Mutating a nanobody against an AcrR family regulator

The target is an AcrR family transcriptional regulator from Lactobacillaceae, possibly a single domain of it. The site is mostly helical and mixes acidic, basic and hydrophobic side chains.

Target sequence: MATTHRKRGAELEAAILKAAWEVMQQTGYDQMTMADIARAAHTNKNTIYRRWDTKFEVISEAGKHYFETHPDLIKFAVPNTGNLRADLIALMTLPLPAVQAMGIHNLKALALDMFPRVSSVKFDFMNDNYFQRFLNDILINADKRGDLKTPPAEIPAAAKGQPTLLMLSYVLSERPYDAAAVVSLVDDILLPVLTR

Starting nanobody: EVQLVESGGGLVQPGGSLRLSCAASGFPIRLFRMSWVRQAPGKGLEWIGRIMAEGDIDYNPSLKSLVTISRDNSKNTLYLQMNSLRAEDTATYYCATRRFLGGDNSKDYWGQGTTVTVSS

Backbone model:
């Protein structure tokens, strides 16, 4: 009895998250509402509000759910190929499935909704993200190979912040973010600034 | 820092009305769910109602006819209007919000409360 109710709760959550993702694709993030999600999921707003307070929360969880149910799209793990350039390309490639799935306009709308919400908590957006964590590991491994002139701890924060800043630049300006853009960003910016 | 400060409580006669305020700082209330909760002396917490970021309002059915929740986003202030007050409405009234912190975690923030006493 209790186990069955928990399983039904998880199935309902997954259905709501899938519906929200589809509504975003059809309507756009900035135009979608909790009522739209409720209609698409064949439920009511109160059912959704018991779990999530805002469309930002629903879509954030829907994105997580989407990639968990599509593990073949990308391996979300620290690149470690033995080659610094290849690892940086792999790092900057990690967002491509999200860009393809959401579109750059929806990514911009989500980012614009996010910033006022995170400004009210002690959250270091620039340093507490997977770009920064994965880059730190990439640099440590490159240093062990002798590929760096500067120890990772001594590389300026501005240089290490470039993956996040470059991605934000593309999102906020709605520039096409594709495989060619990734290679150019690594060769023209990331590799030069990280290997000085 | 997130801070919620309730005010407007006091002594009121049965049948009277009060408007409680919750001044919020450290975050914009327009982006978060805001709730009113009360606790009568020696009793547990009783949910009164909430206003969602999109503006939807949901009330405890047993209190729906007696209370009105509103907010002024420009003043970052939440309000609770109470009418036809009864002795059983004597309680400490709190405003609260829940913050999504990522993953499956959230954190609740509460004010210190304001006391309403309904007595002749």
């Amino acid at each position: 009895m209790a186990t069955t109710h928990r399983k039904r709760g998880a199935e309902l959550e997954a259905a709501i998250l899938k519906a929200a993702w589809e509504v975003m694709q059809q309507t756009g993030y900035d135009q979608m509402t909790m009522a739209d999600i409720a209609r698409a999921a064949h439920t009511n707003k109160n059912t959704i509000y018991r779990r999530w307070d805002t469309k930002f929360e629903v879509i954030s969880e829907a994105g997580k759910h989407y990639f968990e149910t599509h593990p073949d799209l990308i391996k979300f793990a620290v690149p470690n190929t033995g080659n610094l350039r290849a690892d940086l390309i792999a790092l900057m490639t990690l967002p491509l499935p999200a860009v393809q799935a959401m579109g750059i306009h929806n990514l911009k709308a989500l980012a614009l909704d996010m910033f006022p919400r995170v400004s009210s908590v002690k959250f270091d957006f620039m340093n507490d993200n997977y770009f920064q964590r994965f880059l730190n590991d990439i640099l440590i491994n490159a240093d062990k190979r002798g590929d760096l002139k500067t120890p990772p701890a001594e590389i300026p924060a501005a240089a290490k912040g470039q993956p996040t800043l470059l991605m934000l630049s593309y999102v906020l300006s709605e520039r096409p973010y594709d495989a060619a853009a990734v290679v150019s960003l690594v060769d023209d910016i990331l590799l030069p600034v990280l290997t000085r | 820092e997130v801070q919620l400060v309730e005010s407007g409580g006091g002594l009121v006669q049965p049948g009277g009305s009060l408007r409680l305020s919750c001044a919020a700082s450290g975050f914009p209330i327009r982006l978060f769910r805001m709730s009113w909760v009360r606790q009568a002396p020696g009793k547990g917490l009783e949910w009164i109602g909430r206003i969602m970021a999109e503006g939807d309002i949901d009330y405890n059915p047993s209190l729906k006819s007696l209370v009105t929740i509103s907010r002024d986003n420009s003043k970052n202030t939440l309000y609770l209007q109470m009418n036809s007050l009864r002795a059983e409405d004597t309680a400490t009234y709190y405003c609260a919000t829940r913050r999504f912190l990522g993953g499956d975690n959230s954190k609740d923030y509460w004010g210190q409360g304001t006391t309403v006493t309904v007595s002749s």

Structures and binding outcomes here are all computed, not measured. Numbering runs sequentially along each chain, without an antibody scheme. Each candidate is made from, and compared with, the best design so far, called the template. Mutations are always in the binder, whose recognition loops are CDR1, CDR2 and CDR3.

Q: Is R99I predicted to hold the target more firmly than the starting template?

A: Yes, more firmly. In CDR3, Arg99 hydrogen-bonds to target Ser120, whereas isoleucine rests against target Val121, a plausible hydrophobic match. R99I is kept.

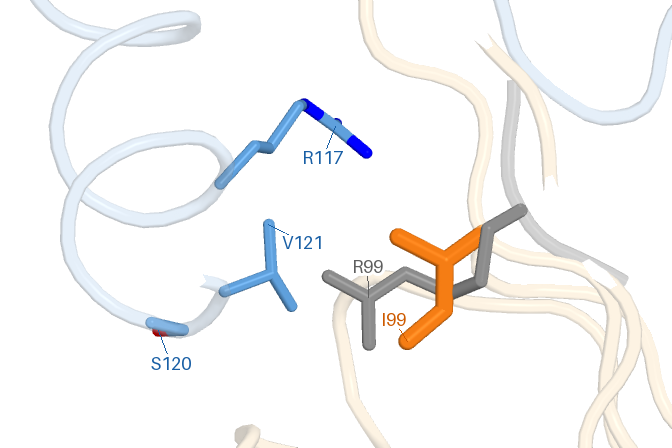
R99I, with the old side chain gray, the new one orange, and target Arg117, Ser120 and Val121 blue. The close-ups each come from a single predicted structure, whose polar contacts are dashed; only those that persist from model to model count as bonds in the text.

Q: Would R33H with F100L be expected to bind less well?

A: Yes, far less well. The template's Arg33 (CDR1) forms a salt bridge with target Asp53, and its Phe100 (CDR3) lies against target Phe56 and Glu57. The candidate cannot be placed reliably, and neither mutation can be blamed alone.

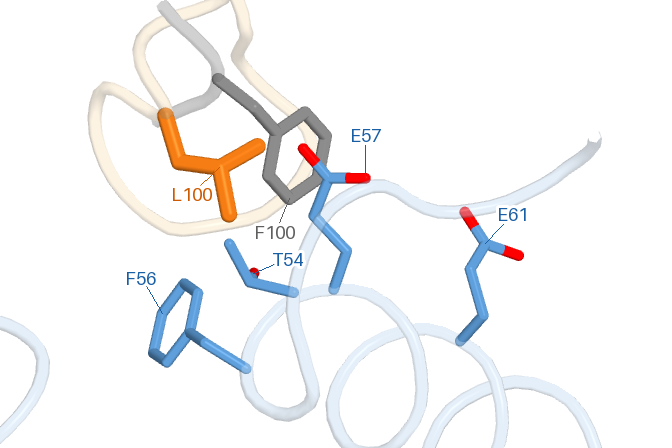
F100L with target Thr54, Phe56, Glu57 and Glu61.

Q: Is F100Y predicted to strengthen or weaken binding?

A: To strengthen it. The ring keeps its contacts with target Phe56 and Glu57 and adds Ser60. A new hydrogen bond to target Glu61 suggests that tyrosine's hydroxyl suits this acidic patch. F100Y joins the template.

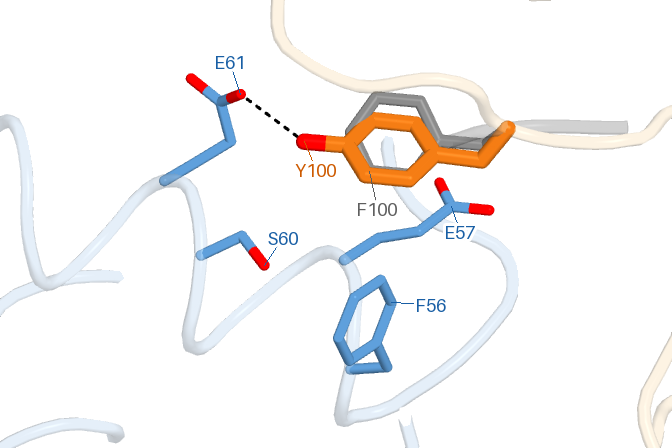
F100Y with target Phe56, Glu57, Ser60 and Glu61.

Q: Would L31Q be a gain or a loss for modelled binding?

A: Neither. Leu31 in CDR1 sits against target Pro116 and Arg117, with a backbone hydrogen bond to the latter. Glutamine bonds to target Asp113 instead, while binder Pro28, Ile99 and Leu101 take up contact with leucine's former partners, perhaps compensating. The template keeps leucine.

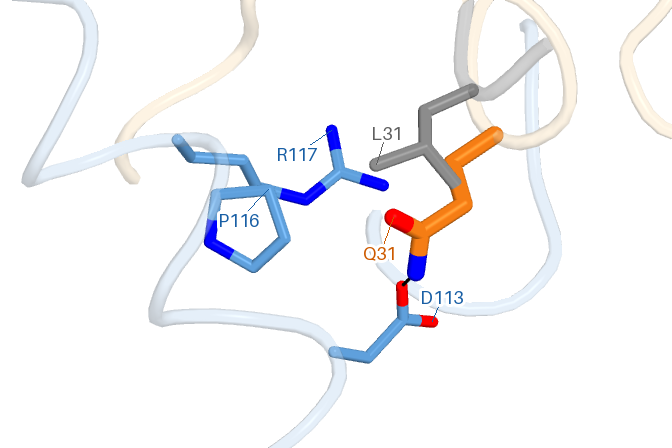
L31Q with target Asp113, Pro116 and Arg117.

Q: What do F32Q and E54Y together do to predicted affinity?

A: They reduce it sharply. In the template, Phe32 (CDR1) leans on target Arg117, while Glu54 (CDR2) touches target Met34 and hydrogen-bonds to its backbone. With both replaced, no dependable complex emerges, and their effects cannot be separated.

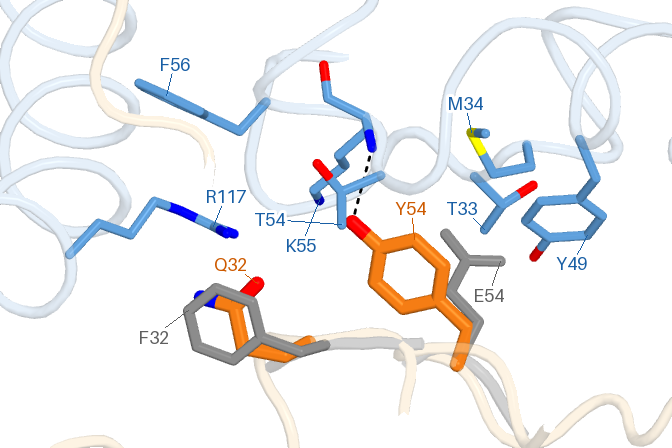
E54Y and F32Q with target residues including Met34, Tyr49 and Arg117.

Q: How does E54D affect computed recognition of the target?

A: Recognition suffers badly. Aspartate gives up target Met34 and hydrogen-bonds to target Tyr49, which loses its bond to binder Asp56. The charge is unchanged, so glutamate's extra reach probably matters. Glu54 stays.

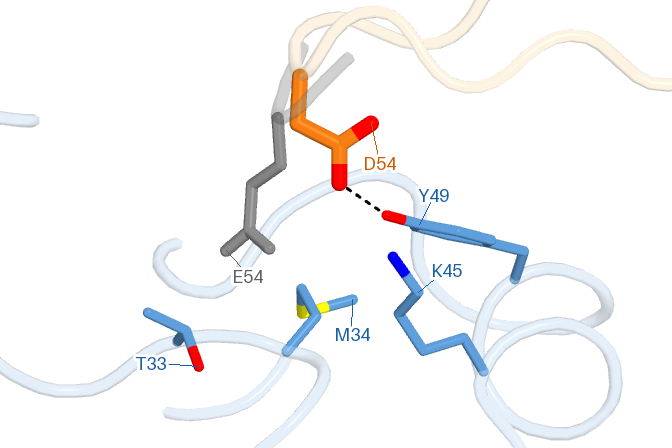
E54D with target Thr33, Met34, Lys45 and Tyr49.

Q: Does R98Y leave the target more firmly bound in the prediction?

A: No, far less firmly. Arg98 in CDR3 forms salt bridges with target Asp53 and Glu57, whereas tyrosine finds no lasting partner. The binder shifts, its Arg33 losing the bridge to target Asp53 and its Glu54 leaving target Met34. Arg98's positive charge appears to anchor the arrangement.

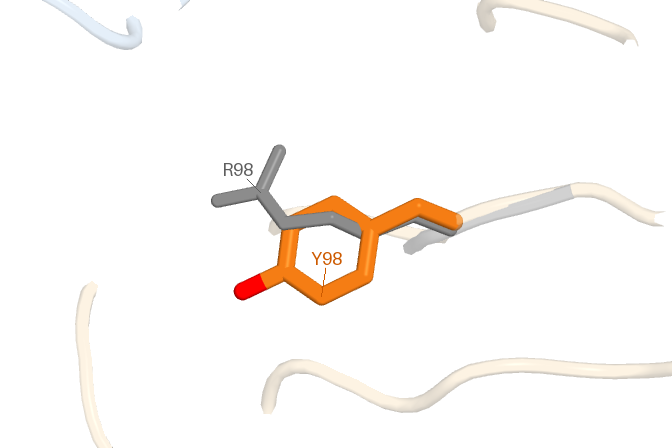
R98Y, with the old binder laid onto the new pose and no target residue close enough to draw.

Q: Would I29F be expected to bind less well than the template?

A: Yes, much less well. Ile29 in CDR1 has no consistent target contact, yet phenylalanine leaves the binder's placement uncertain. Contacts do not explain this; the larger ring may distort the loop.

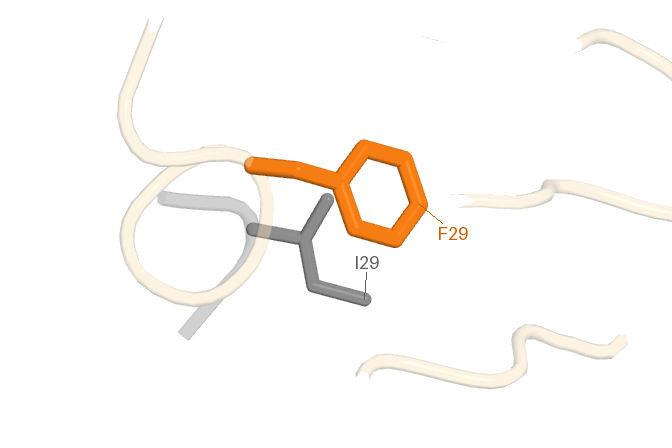
I29F, with no target residue close enough to draw.

Q: Is R33S with R98L predicted to strengthen or weaken binding?

A: To weaken it greatly. The pair removes both arginines that bridge to target Asp53, along with the bridge to target Glu57, and yields no convincing complex. Lost charge pairing is a likely cause, though each mutation's share is unknown.

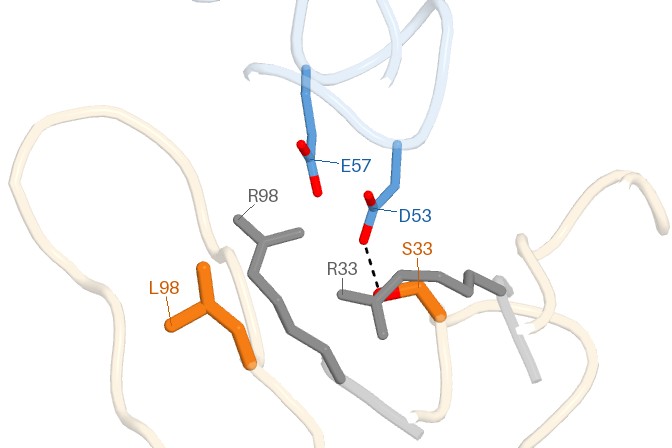
R33S and R98L with target Asp53 and Glu57.

Q: Would G26T with D56V be a gain or a loss for predicted binding?

A: A large loss. Position 26 in CDR1 only grazes target Ser120 either way. In CDR2, valine forfeits Asp56's salt bridge to target Lys45 and hydrogen bond to target Tyr49, while binder Glu54 switches its bond from Met34 to Tyr49. This points toward D56V without isolating it.

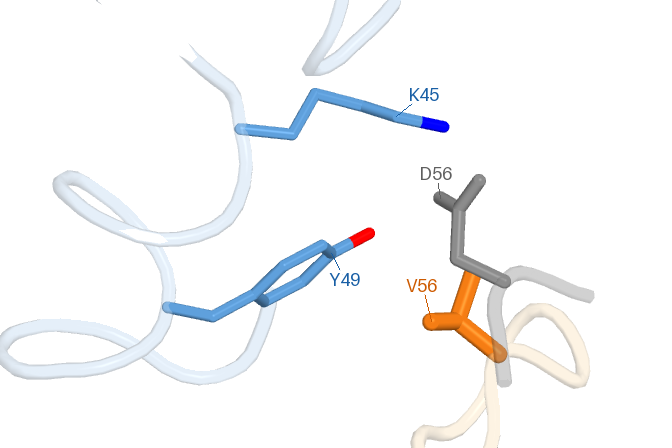
D56V with target Lys45 and Tyr49.

Q: What do F32Y and G103S do to computed affinity?

A: They raise it. Tyr32 keeps an aromatic ring against target Arg117. In CDR3, Gly103 only brushes target Glu61 and Lys64, but Ser103 and its neighbour Asp104 both make backbone hydrogen bonds to Glu61. These may outweigh bringing the two acids close and losing binder Ile99's contact with target Val121. Neither mutation is tested alone, and both enter the template.

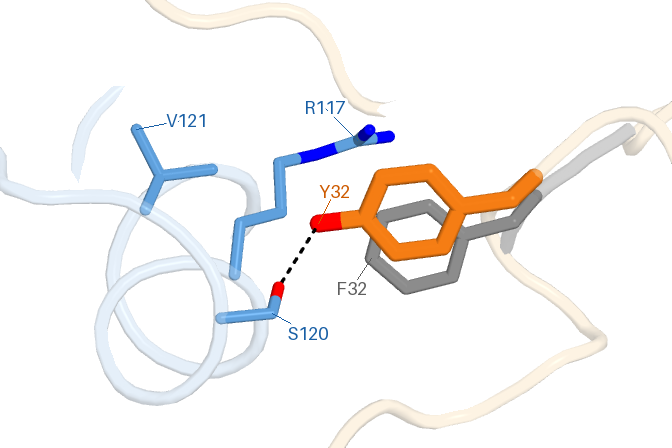
F32Y with target Arg117, Ser120 and Val121.

Q: What is the effect of G102S on modelled recognition?

A: It looks essentially the same. This CDR3 position trades a faint touch on target Glu61 for one on target Val121. Binder Ser103 gains hydrogen bonds to target Glu61 and Lys64, while binder Asp104 loses both its bond to Glu61 and their close approach of like charges. Gly102 stays.

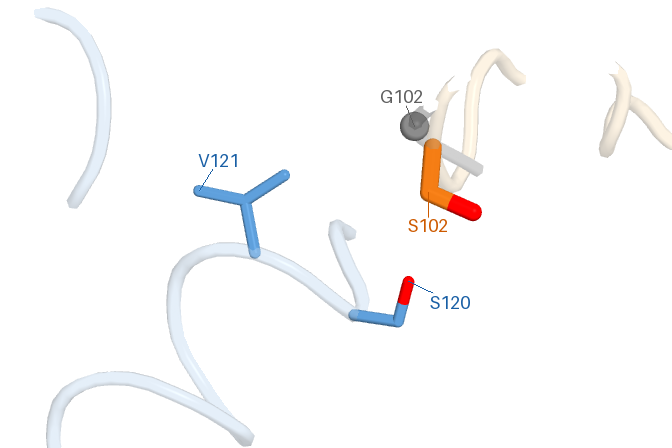
G102S with target Ser120 and Val121.

Q: Is D104N expected to grip the target more firmly?

A: No, about as firmly. Asparagine keeps the backbone bond to target Glu61, removes the like charge and adds a hydrogen bond to target Trp52. These contacts look favorable and do not explain the tie. The template retains Asp104.

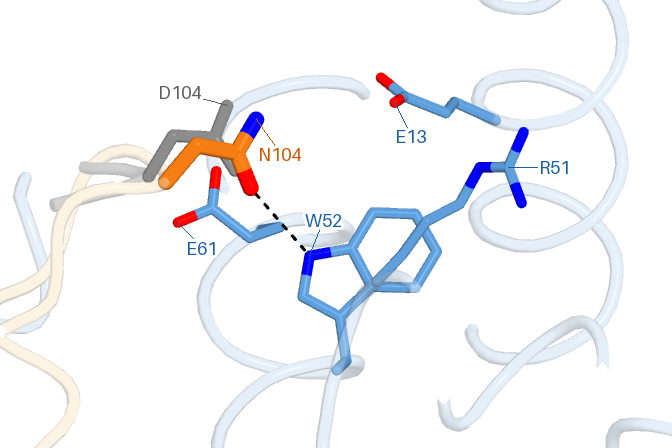
D104N with target Glu13, Arg51, Trp52 and Glu61.

Q: Would D56W with Y100R bind less well in the prediction?

A: Yes, far less well. Trp56 lies against target Lys45, Asn46 and Tyr49 without aspartate's polar bonds. Arg100 abandons target Phe56, Ser60 and Glu61 and bridges to Asp53 and Glu57. The binder moves and its Arg98 loses the Glu57 bridge, so the arginines may compete, although either mutation could be responsible.

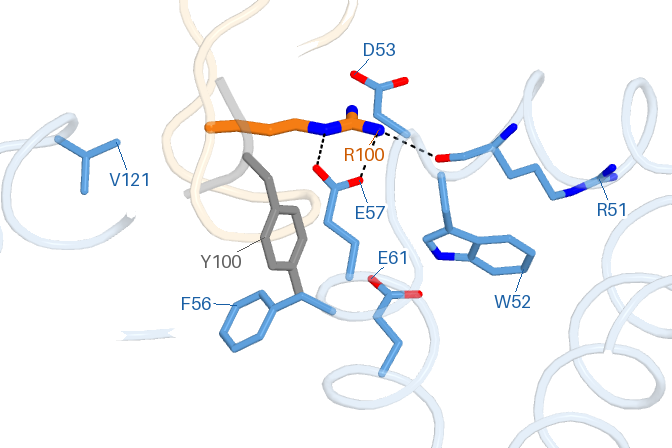
Y100R with target residues including Arg51, Asp53 and Glu57.

Q: Is R30S predicted to strengthen or weaken binding?

A: To weaken it. Neither residue at this CDR1 position keeps in contact with the target, though binder Asp104 loses its backbone bond to target Glu61. The effect is presumably indirect.

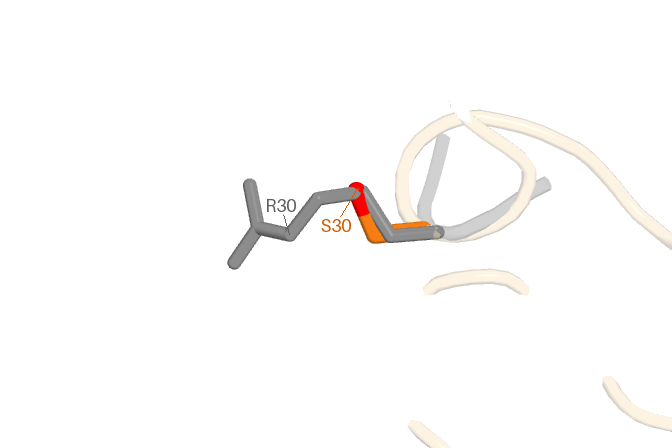
R30S, with no target residue close enough to draw.

Q: Would L31D be a gain or a loss for computed binding?

A: A large loss. Leucine's fit against target Pro116 and Arg117 gives way to an unsettled complex. Since glutamine is tolerated in an earlier template, aspartate's charge or shape is a likelier problem than polarity alone.

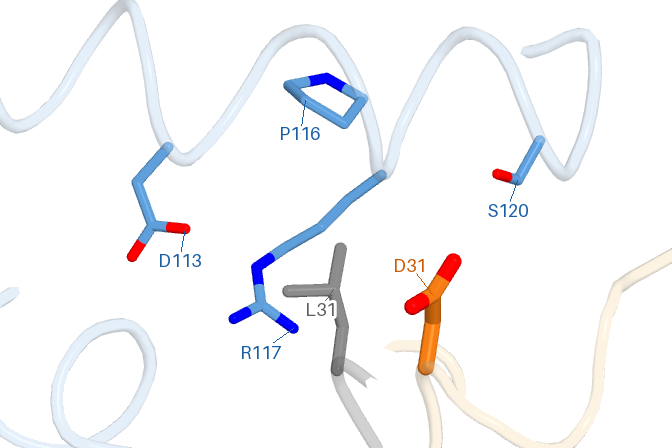
L31D with target Asp113, Pro116, Arg117 and Ser120.

Q: What do L31F and R98G do to predicted affinity?

A: They lower it steeply, leaving no trustworthy binding position. Glycine cannot replace Arg98's bridges to target Asp53 and Glu57, echoing R98Y, but a bulkier residue beside target Pro116 may also contribute.

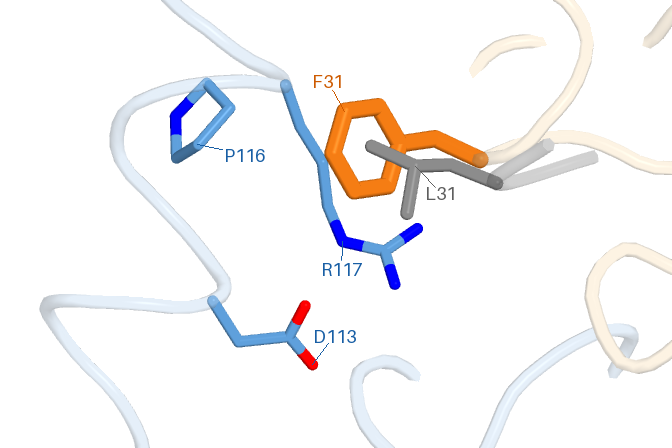
L31F with target Asp113, Pro116 and Arg117.

Q: How does E54F affect expected recognition?

A: Recognition suffers severely, and the binder has no well-defined placement. Phenylalanine's side chain cannot hydrogen-bond to the backbone of target Met34, and its bulk may fit poorly.

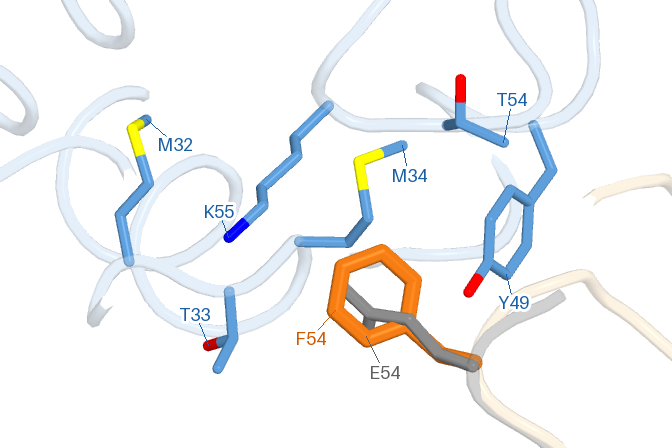
E54F laid onto the earlier design's pose, with target residues including Thr33, Met34 and Tyr49.

The best design carries F32Y, R99I, F100Y and G103S. It is predicted to bind far better than the starting nanobody, with a confidently modelled interface.

Final sequence: EVQLVESGGGLVQPGGSLRLSCAASGFPIRLYRMSWVRQAPGKGLEWIGRIMAEGDIDYNPSLKSLVTISRDNSKNTLYLQMNSLRAEDTATYYCATRIYLGSDNSKDYWGQGTTVTVSS

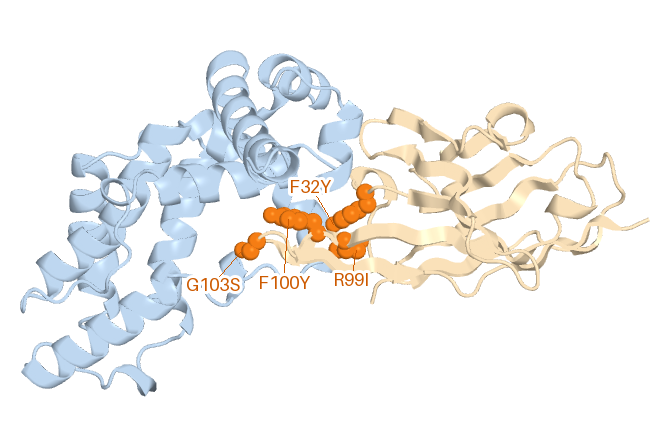
The final complex, with the target pale blue, the binder pale orange and side chains that differ from the start as orange spheres.

The predictions favor a binder that matches this target's charges. Binder Arg33 and Arg98 meet target Asp53, with Arg98 also reaching Glu57, and binder Asp56 pairs with target Lys45 and Tyr49. Binder Met52 rests on target Tyr49 and Asp53, while position 54 prefers glutamate, apparently for its reach to the backbone of target Met34.

Around these, the predictions favor leucine at binder position 31 and an aromatic ring at 32 against target Arg117, isoleucine over arginine at 99, and tyrosine at 100 for packing plus a bond to target Glu61. Ser103, adopted alongside Tyr32, also bonds to Glu61, while further hydrogen bonds nearby bring no clear predicted gain. The changes to avoid are removing the paired charges, shortening Glu54 or making it aromatic, and putting aspartate at 31. Binder Ile29 and Arg30 are also best kept, even though neither holds the target directly.